The target is the regulatory protein RecX from Gammaproteobacteria.

Target sequence: MLELPENYKAIKEACLQYLIRREHSQQELLQKVSAKGFIKQDIIYVIAELIEQGLQSDARFAESYARSRVHKGFGPLRIQAELQQRGVSDCQFNSAVEDIAGSWQALLEQVYSKKYGNEAALDIKEKLKRSRFLQQRGFPNDMVHQLFKQRSL

Starting minibinder: DNDEDFEKLLEGLLEPIKKLLEVLGDPPDDEEDKEEREIKIEDYMDRIRLGIKILRIFLKEEDDDDDDDKD

The predicted pose of the binder on its target:
């Protein structure tokens, strides 16, 4: 339709009320505004305009979301999966970890030390248990393996 | 109505402003905290600038609606 959707002004107002408070993904806005009873096709039209105006950005949302998760000690694989659940698949968020911990490896070191300290020598059973915990936090297996190599001496 | 909608937008903008004020009231202890604080300040300033843009767009649309009839 080349003309404005019915309820265009009401939909735009609802979106702006969410966006002025914090970043939202496109999927978040669609779900929240759909819950108010508006037609999805009309909401998508309005969101496309908000993107063009720079008022909505999945990239900014991804960065904001990632900062919150990095502060809680979550790794990149888990953050990526959580962003995908929120409709954001291909946005970069490495700046979040760079600003907060310096690197994903540095964050992993911090998470490990906080939970386990600097205990000497681990048996294989304890290494596997700790590896599973760190992988559940979203750190890649190769990073966890390298962490253990650096510390097992 | 438009006045009520404008007031709600202004109230929503208070959220990032309050967070900026919290960061400004918590001075850093060392150089790493100083850099982290400056990043937070810039992030909240960008949020506020975006909120101001939202308000300007809202007011521009009200002006277009109000200007259509003169006699």
């Amino acid at each position: 339709m080349l003309e404005l959707p019915e309820n265009y002004k009401a939909i735009k107002e609802a979106c702006l009320q969410y966006l002025i408070r914090r970043e939202h993904s496109q999927q978040e806005l669609l779900q929240k505004v759909s819950a108010k009873g508006f037609i999805k096709q009309d909401i998508i039209y309005v969101i496309a305009e908000l993107i063009e105006q720079g008022l909505q950005s999945d990239a900014r949302f991804a960065e904001s979301y990632a900062r919150s998760r990095v502060h809680k000690g979550f790794g990149p694989l888990r953050i990526q999966a959580e962003l995908q659940q929120r409709g954001v698949s291909d946005c970069q968020f490495n700046s979040a970890v760079e600003d907060i911990a310096g690197s994903w490896q540095a964050l992993l070191e911090q998470v490990y030390s906080k939970k386990y300290g600097n205990e000497a020598a681990l048996d294989i059973k304890e290494k596997l248990k700790r590896s599973r915990f760190l992988q559940q936090r979203g750190f890649p297996n190769d990073m966890v393996h390298q962490l253990f190599k650096q510390r097992s001496l | 109505d438009n006045d009520e909608d404008f007031e709600k937008l202004l109230e929503g903008l208070l959220e990032p402003i309050k967070k900026l004020l919290e960061v400004l009231g918590d001075p850093p202890d060392d150089e790493e905290d100083k850099e982290e604080r400056e990043i937070k300040i810039e992030d909240y300033m960008d949020r506020i600038r975006l909120g101001i843009k939202i308000l300007r767009i809202f007011l521009k649309e009200e002006d277009d609606d109000d200007d259509d009839d003169k006699d």

All structures and outcomes here were computed, and none was tested by experiment.

The first step, K53Y, was predicted to bind much more weakly than the starting design. Lys53, in the binder's second helix, had lain against target Leu55 and hydrogen-bonded to the backbone of target Gln53. The variant could not be placed reliably, perhaps because a rigid ring cannot follow the path of lysine's flexible chain. Lysine stayed.

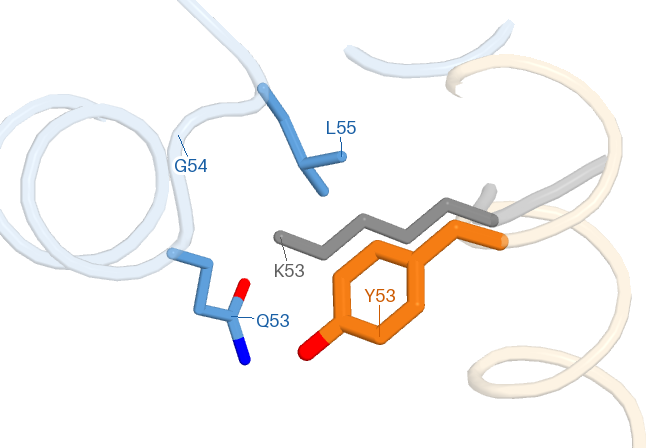
K53Y near target Gln53, Gly54 and Leu55, with the variant overlaid on the earlier pose (old side chain gray, new orange, target residues blue). Each close-up shows one of several predicted models, with close polar atoms joined by dashes; the text counts only contacts that most of the models share.

With L13D, predicted binding was also far weaker. Leu13, in the binder's first helix, had rested on target Ile20, and no dependable pose emerged without it. A charge was probably unwelcome beside that hydrophobic side chain, and the change was dropped.

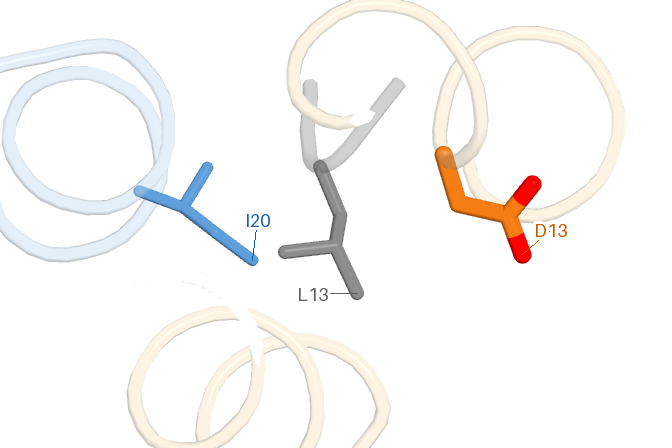
L13D beside target Ile20, with the variant superimposed on the earlier pose.

E36D+I39F was predicted to bind more tightly and became the working design. In the second helix, Glu36 had only grazed target His71, whereas the shorter Asp36 hydrogen-bonded to it. Ile39 had touched target Asp99, while Phe39 spread across target Arg67, His71 and Ile100, a plausible setting for a flat aromatic ring. Binder Glu42 also gained a salt bridge to target Arg67, though some contacts elsewhere were lost. Either change, or both, could have been responsible.

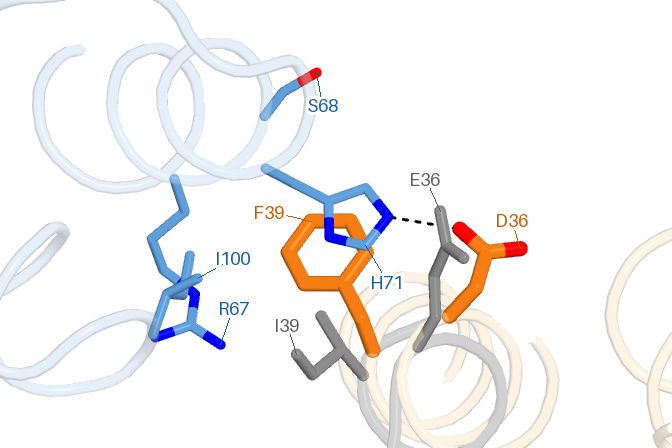
E36D+I39F with target Arg67, Ser68, His71 and Ile100, the old binder overlaid on the new pose.

D5V+D26A was predicted to bind more weakly and was discarded. Val5, in the first helix, kept Asp5's contact with target Glu13 while removing a pairing of like charges. Binder position 26, in a loop, had no lasting target contact in either form. Binder Glu32 lost its salt bridge to target Lys114, but the local contacts did not explain the decline.

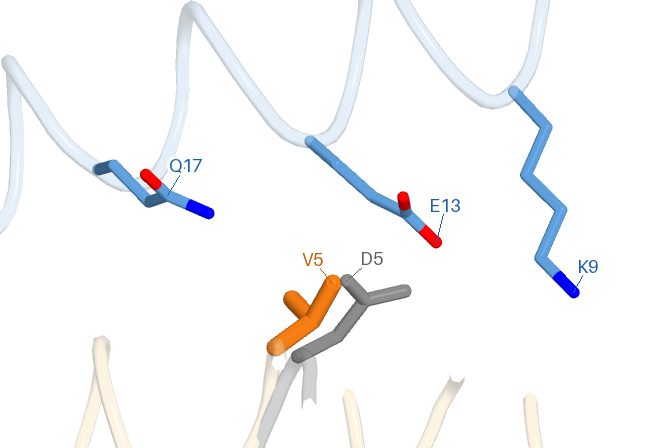
D5V with target Lys9, Glu13 and Gln17.

Next came K8L+F39S, predicted to bind much more weakly. Binder position 8 only brushed target Gln17 before and after. Ser39 hydrogen-bonded to target Arg67 but gave up the ring's broad contact, and binder Asn2 and Glu32 lost their links to target Lys9 and Lys114. The missing ring seemed the likelier cause, although it was not tested alone. Neither change was kept.

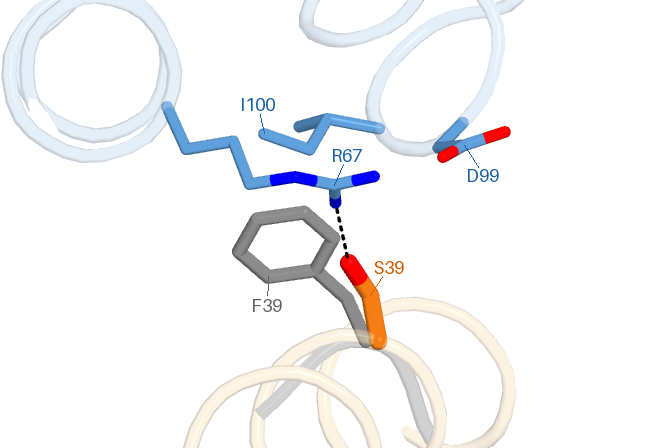
F39S with target Arg67, Asp99 and Ile100, the old binder superimposed on the new pose.

G12V gave a far weaker predicted binder, with no trustworthy placement on the target. Gly12, in the first helix, had just skimmed target Ile20 and Arg21. A branched side chain may have been hard to accommodate as that helix then sat, so glycine remained.

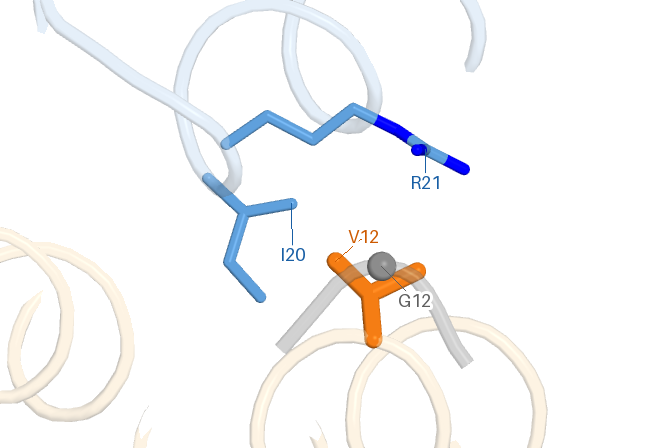
G12V beside target Ile20 and Arg21.

For L55P+I57V, the prediction was again much weaker binding, and the pose was uncertain. The binder's Leu55 had made only glancing contact with target Ile20, while its Ile57 had leaned on target Gln53 and Leu55. Proline may have disrupted the second helix, and valine offers less hydrophobic surface, but their effects could not be separated. The pair was dropped.

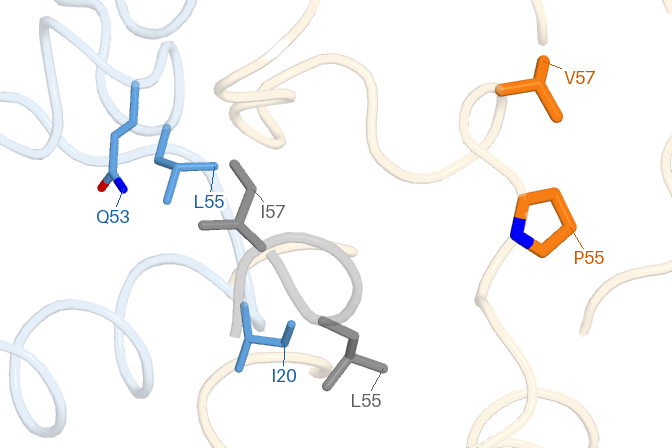
L55P+I57V near target Ile20, Gln53 and Leu55, with the variant overlaid on the earlier pose.

G12V+K53A was predicted to bind far more weakly and was also set aside. Alanine could not reproduce the reach of binder Lys53, which in the working design touched target Leu55 and hydrogen-bonded to the backbone of target Gly54. No clear pose was found, but G12V alone had already had that effect, so little could be concluded about alanine.

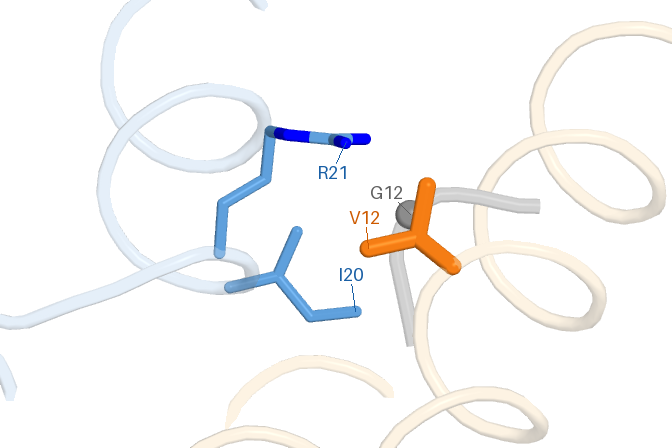
G12V with target Ile20 and Arg21.

The single change D43Q was predicted to bind more tightly and was carried forward. Binder Asp43 had formed a salt bridge with target Arg67 in the starting design, but by now it merely brushed target Ser64. Gln43 was similarly peripheral, near target Ser68, while binder Ile54 regained contact with target Leu55. Removing an unpaired charge may have helped, though such light contacts left the reason unclear.

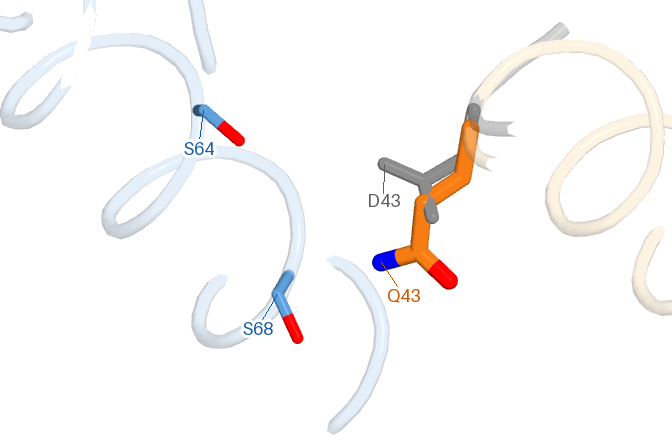
D43Q near target Ser64 and Ser68.

L50S was predicted to bind much more weakly, so leucine was retained. Binder Leu50 had sat against target Leu55, whereas the small, polar serine scarcely reached target Glu23. Binder Lys53 also lost contact with target Leu55, and binder Ile57 with target Gln53, suggesting that Leu50 helped seat this stretch of helix.

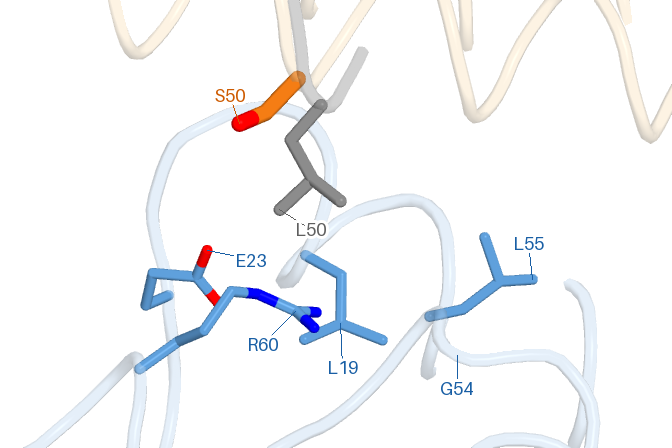
L50S among target Leu19, Glu23, Gly54, Leu55 and Arg60.

Reversing a charge with D36K left the design predicted to bind far more weakly. Binder Asp36 had hydrogen-bonded to target His71, but lysine found no stable partner. Binder Glu32 and Glu42 lost their salt bridges, and new bonds from binder Arg47 to target Leu19, Ile20 and Glu23 evidently did not compensate. A short acidic side chain seemed the better match, and it stayed.

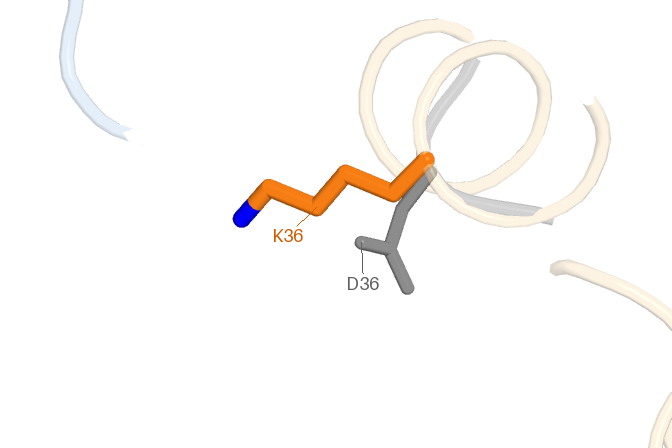
D36K, with the old binder overlaid on the new pose and no target residue near enough to draw.

K53L, too, was predicted to bind much more weakly and was not adopted. Binder Lys53 had lain along target Leu55, which might seem to invite a hydrophobic replacement, yet the leucine variant had no convincing pose. Together with the tyrosine result, this suggested that lysine's length, flexibility or charge mattered.

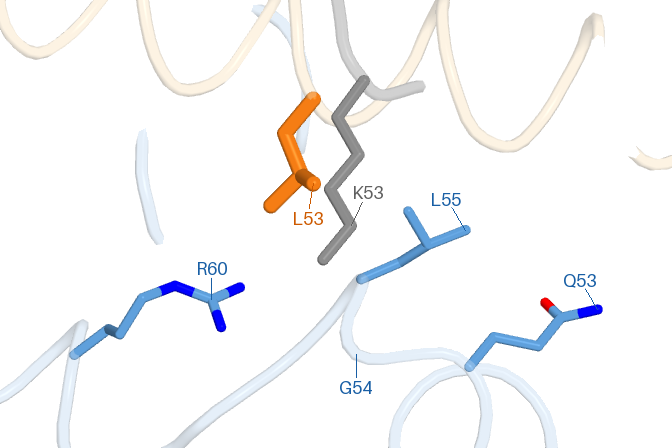
K53L with target Gln53, Gly54, Leu55 and Arg60.

Much weaker binding was predicted for F39H+G51A. Binder His39 kept contact with target Arg67 and hydrogen-bonded to target Asp99, but lost phenylalanine's contacts with target His71 and Ile100. Binder Ala51 pressed against target Ile20, which glycine had hardly reached, while binder Leu13 lost hold of that residue. A more polar ring or crowding at Ile20 could each have contributed. Both changes were discarded.

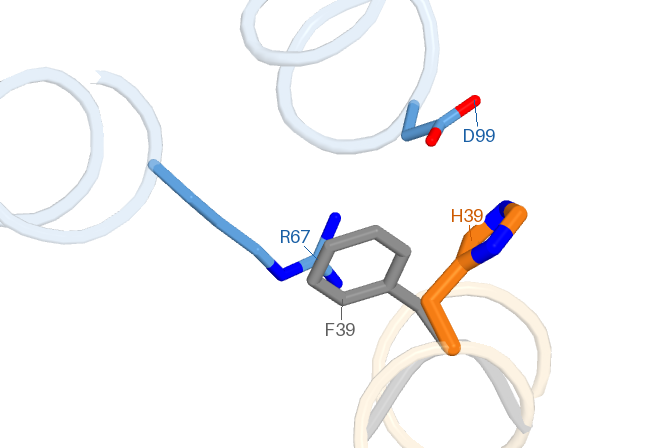
F39H with target Arg67 and Asp99, the old binder superimposed on the new pose.

D5V+E42R was predicted to bind more tightly, giving a new working design. Binder Val5 again touched target Glu13 without aspartate's repulsion. Binder Glu42 had paired with target Arg67, whereas Arg42 lay against that arginine, despite their shared charge, and formed a salt bridge with target Asp99. Arginines can stack when an acid is nearby, which may explain the fit. D5V had also appeared in a weaker predicted variant, but neither change was tested alone.

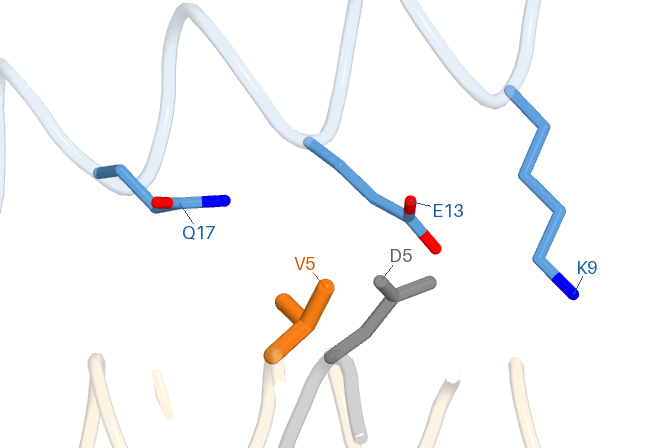
D5V beside target Lys9, Glu13 and Gln17.

I54Q+E62A was predicted to bind far more weakly, with no credible pose, and was dropped. Binder Ile54 had nestled among target Leu16, Leu19 and Ile20, while binder Glu62 had sat near the like-charged target Glu13. Removing that repulsion should have done little harm, so a polar amide on the hydrophobic patch was the more probable cause.

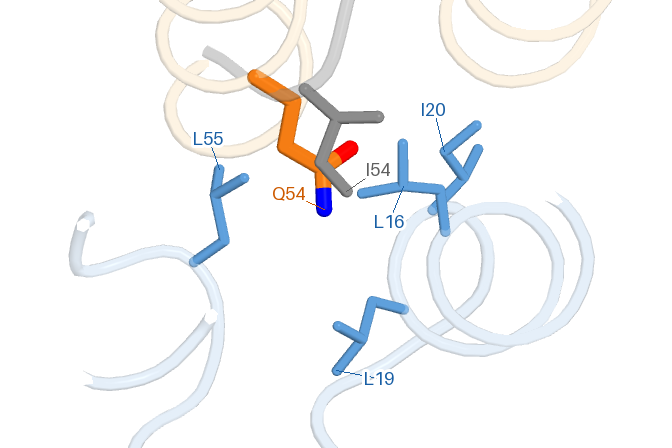
I54Q among target Leu16, Leu19, Ile20 and Leu55.

The pair I54G+I57T likewise led to much weaker predicted binding and an unresolved pose. Glycine removed the binder side chain covering target Leu16, Leu19 and Ile20, and threonine put a hydroxyl where isoleucine had met target Gln53 and Leu55. Lost hydrophobic contact or a less stable helix could explain this. Both isoleucines stayed.

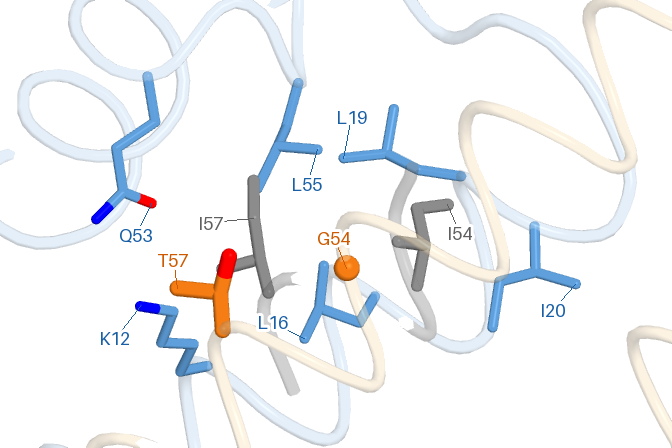
I54G+I57T with target Lys12, Leu16, Leu19, Ile20, Gln53 and Leu55.

With P16H+R56T, the design was predicted to bind more tightly, and both changes were kept. Binder Pro16 had made no persistent target contact, but His16 hydrogen-bonded to the backbone of target Ile20 and Arg21 and rested against the arginine. Replacing proline may also have steadied the first helix. Binder position 56 had no regular contact before or after, so histidine was the likelier contributor, though it was not isolated.

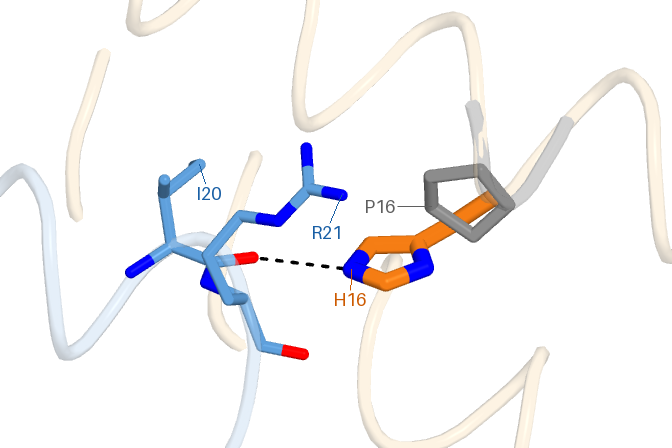
P16H beside target Ile20 and Arg21.

G12V, made on this working design, was predicted to bind about as tightly and was not adopted. Binder Val12 now sat against target Ile20 and Arg21, which glycine had only skimmed. The same change had been very costly earlier, so the intervening changes had apparently made room for it or secured the pose.

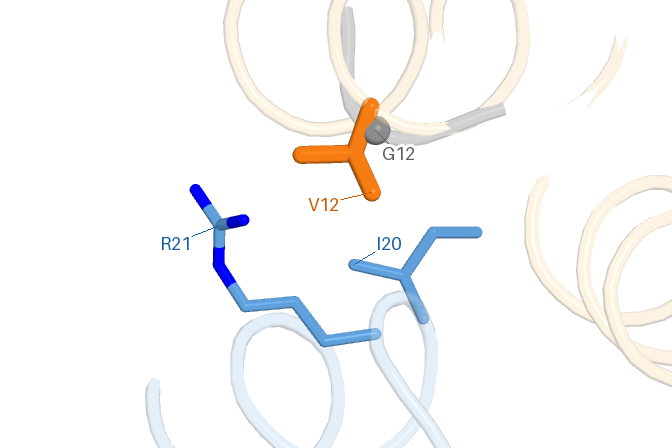
G12V next to target Ile20 and Arg21.

The best design overall carried D5V+P16H+E36D+I39F+E42R+D43Q+R56T. It had a confidently modelled interface and was predicted to bind much more tightly than the starting design.

Final sequence: DNDEVFEKLLEGLLEHIKKLLEVLGDPPDDEEDKEDREFKIRQYMDRIRLGIKILTIFLKEEDDDDDDDKD

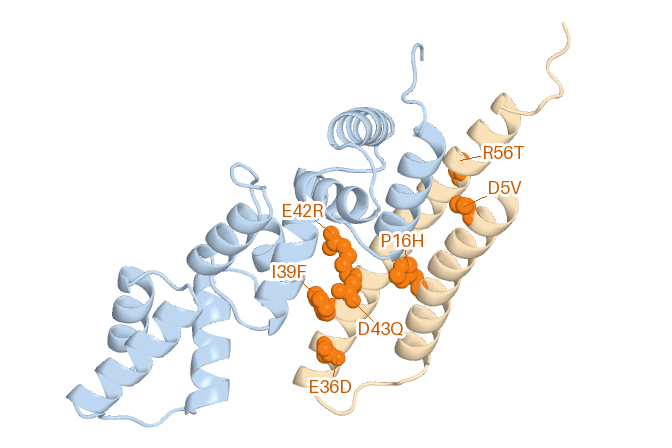
The final complex, with the target pale blue, the binder pale orange and side chains that differ from the start as orange spheres.

For this target, the predictions favored hydrophobic cover over its Leu16, Leu19, Ile20 and Leu55, supplied by binder Leu9, Leu50, Ile54 and Ile57, with the long Lys53 alongside. A second area, around target Arg67, His71, Asp99 and Ile100, was best served by a nonpolar aromatic ring at binder position 39, a short acid at 36 and an arginine at 42, with neutral glutamine preferred to aspartate at 43. Binder His16 added backbone hydrogen bonds at target Ile20 and Arg21, and binder Glu15, Glu32 and Glu61 paired with target Arg21, Lys114 and Lys12, respectively.

The predictions argued against aspartate at binder position 13, lysine at 36, serine at 50, and tyrosine or leucine at 53. Paired changes also cautioned against smaller or more polar residues at 39, 54 and 57, and against proline at 55. Valine at 12 depended on the rest of the design and brought no predicted gain.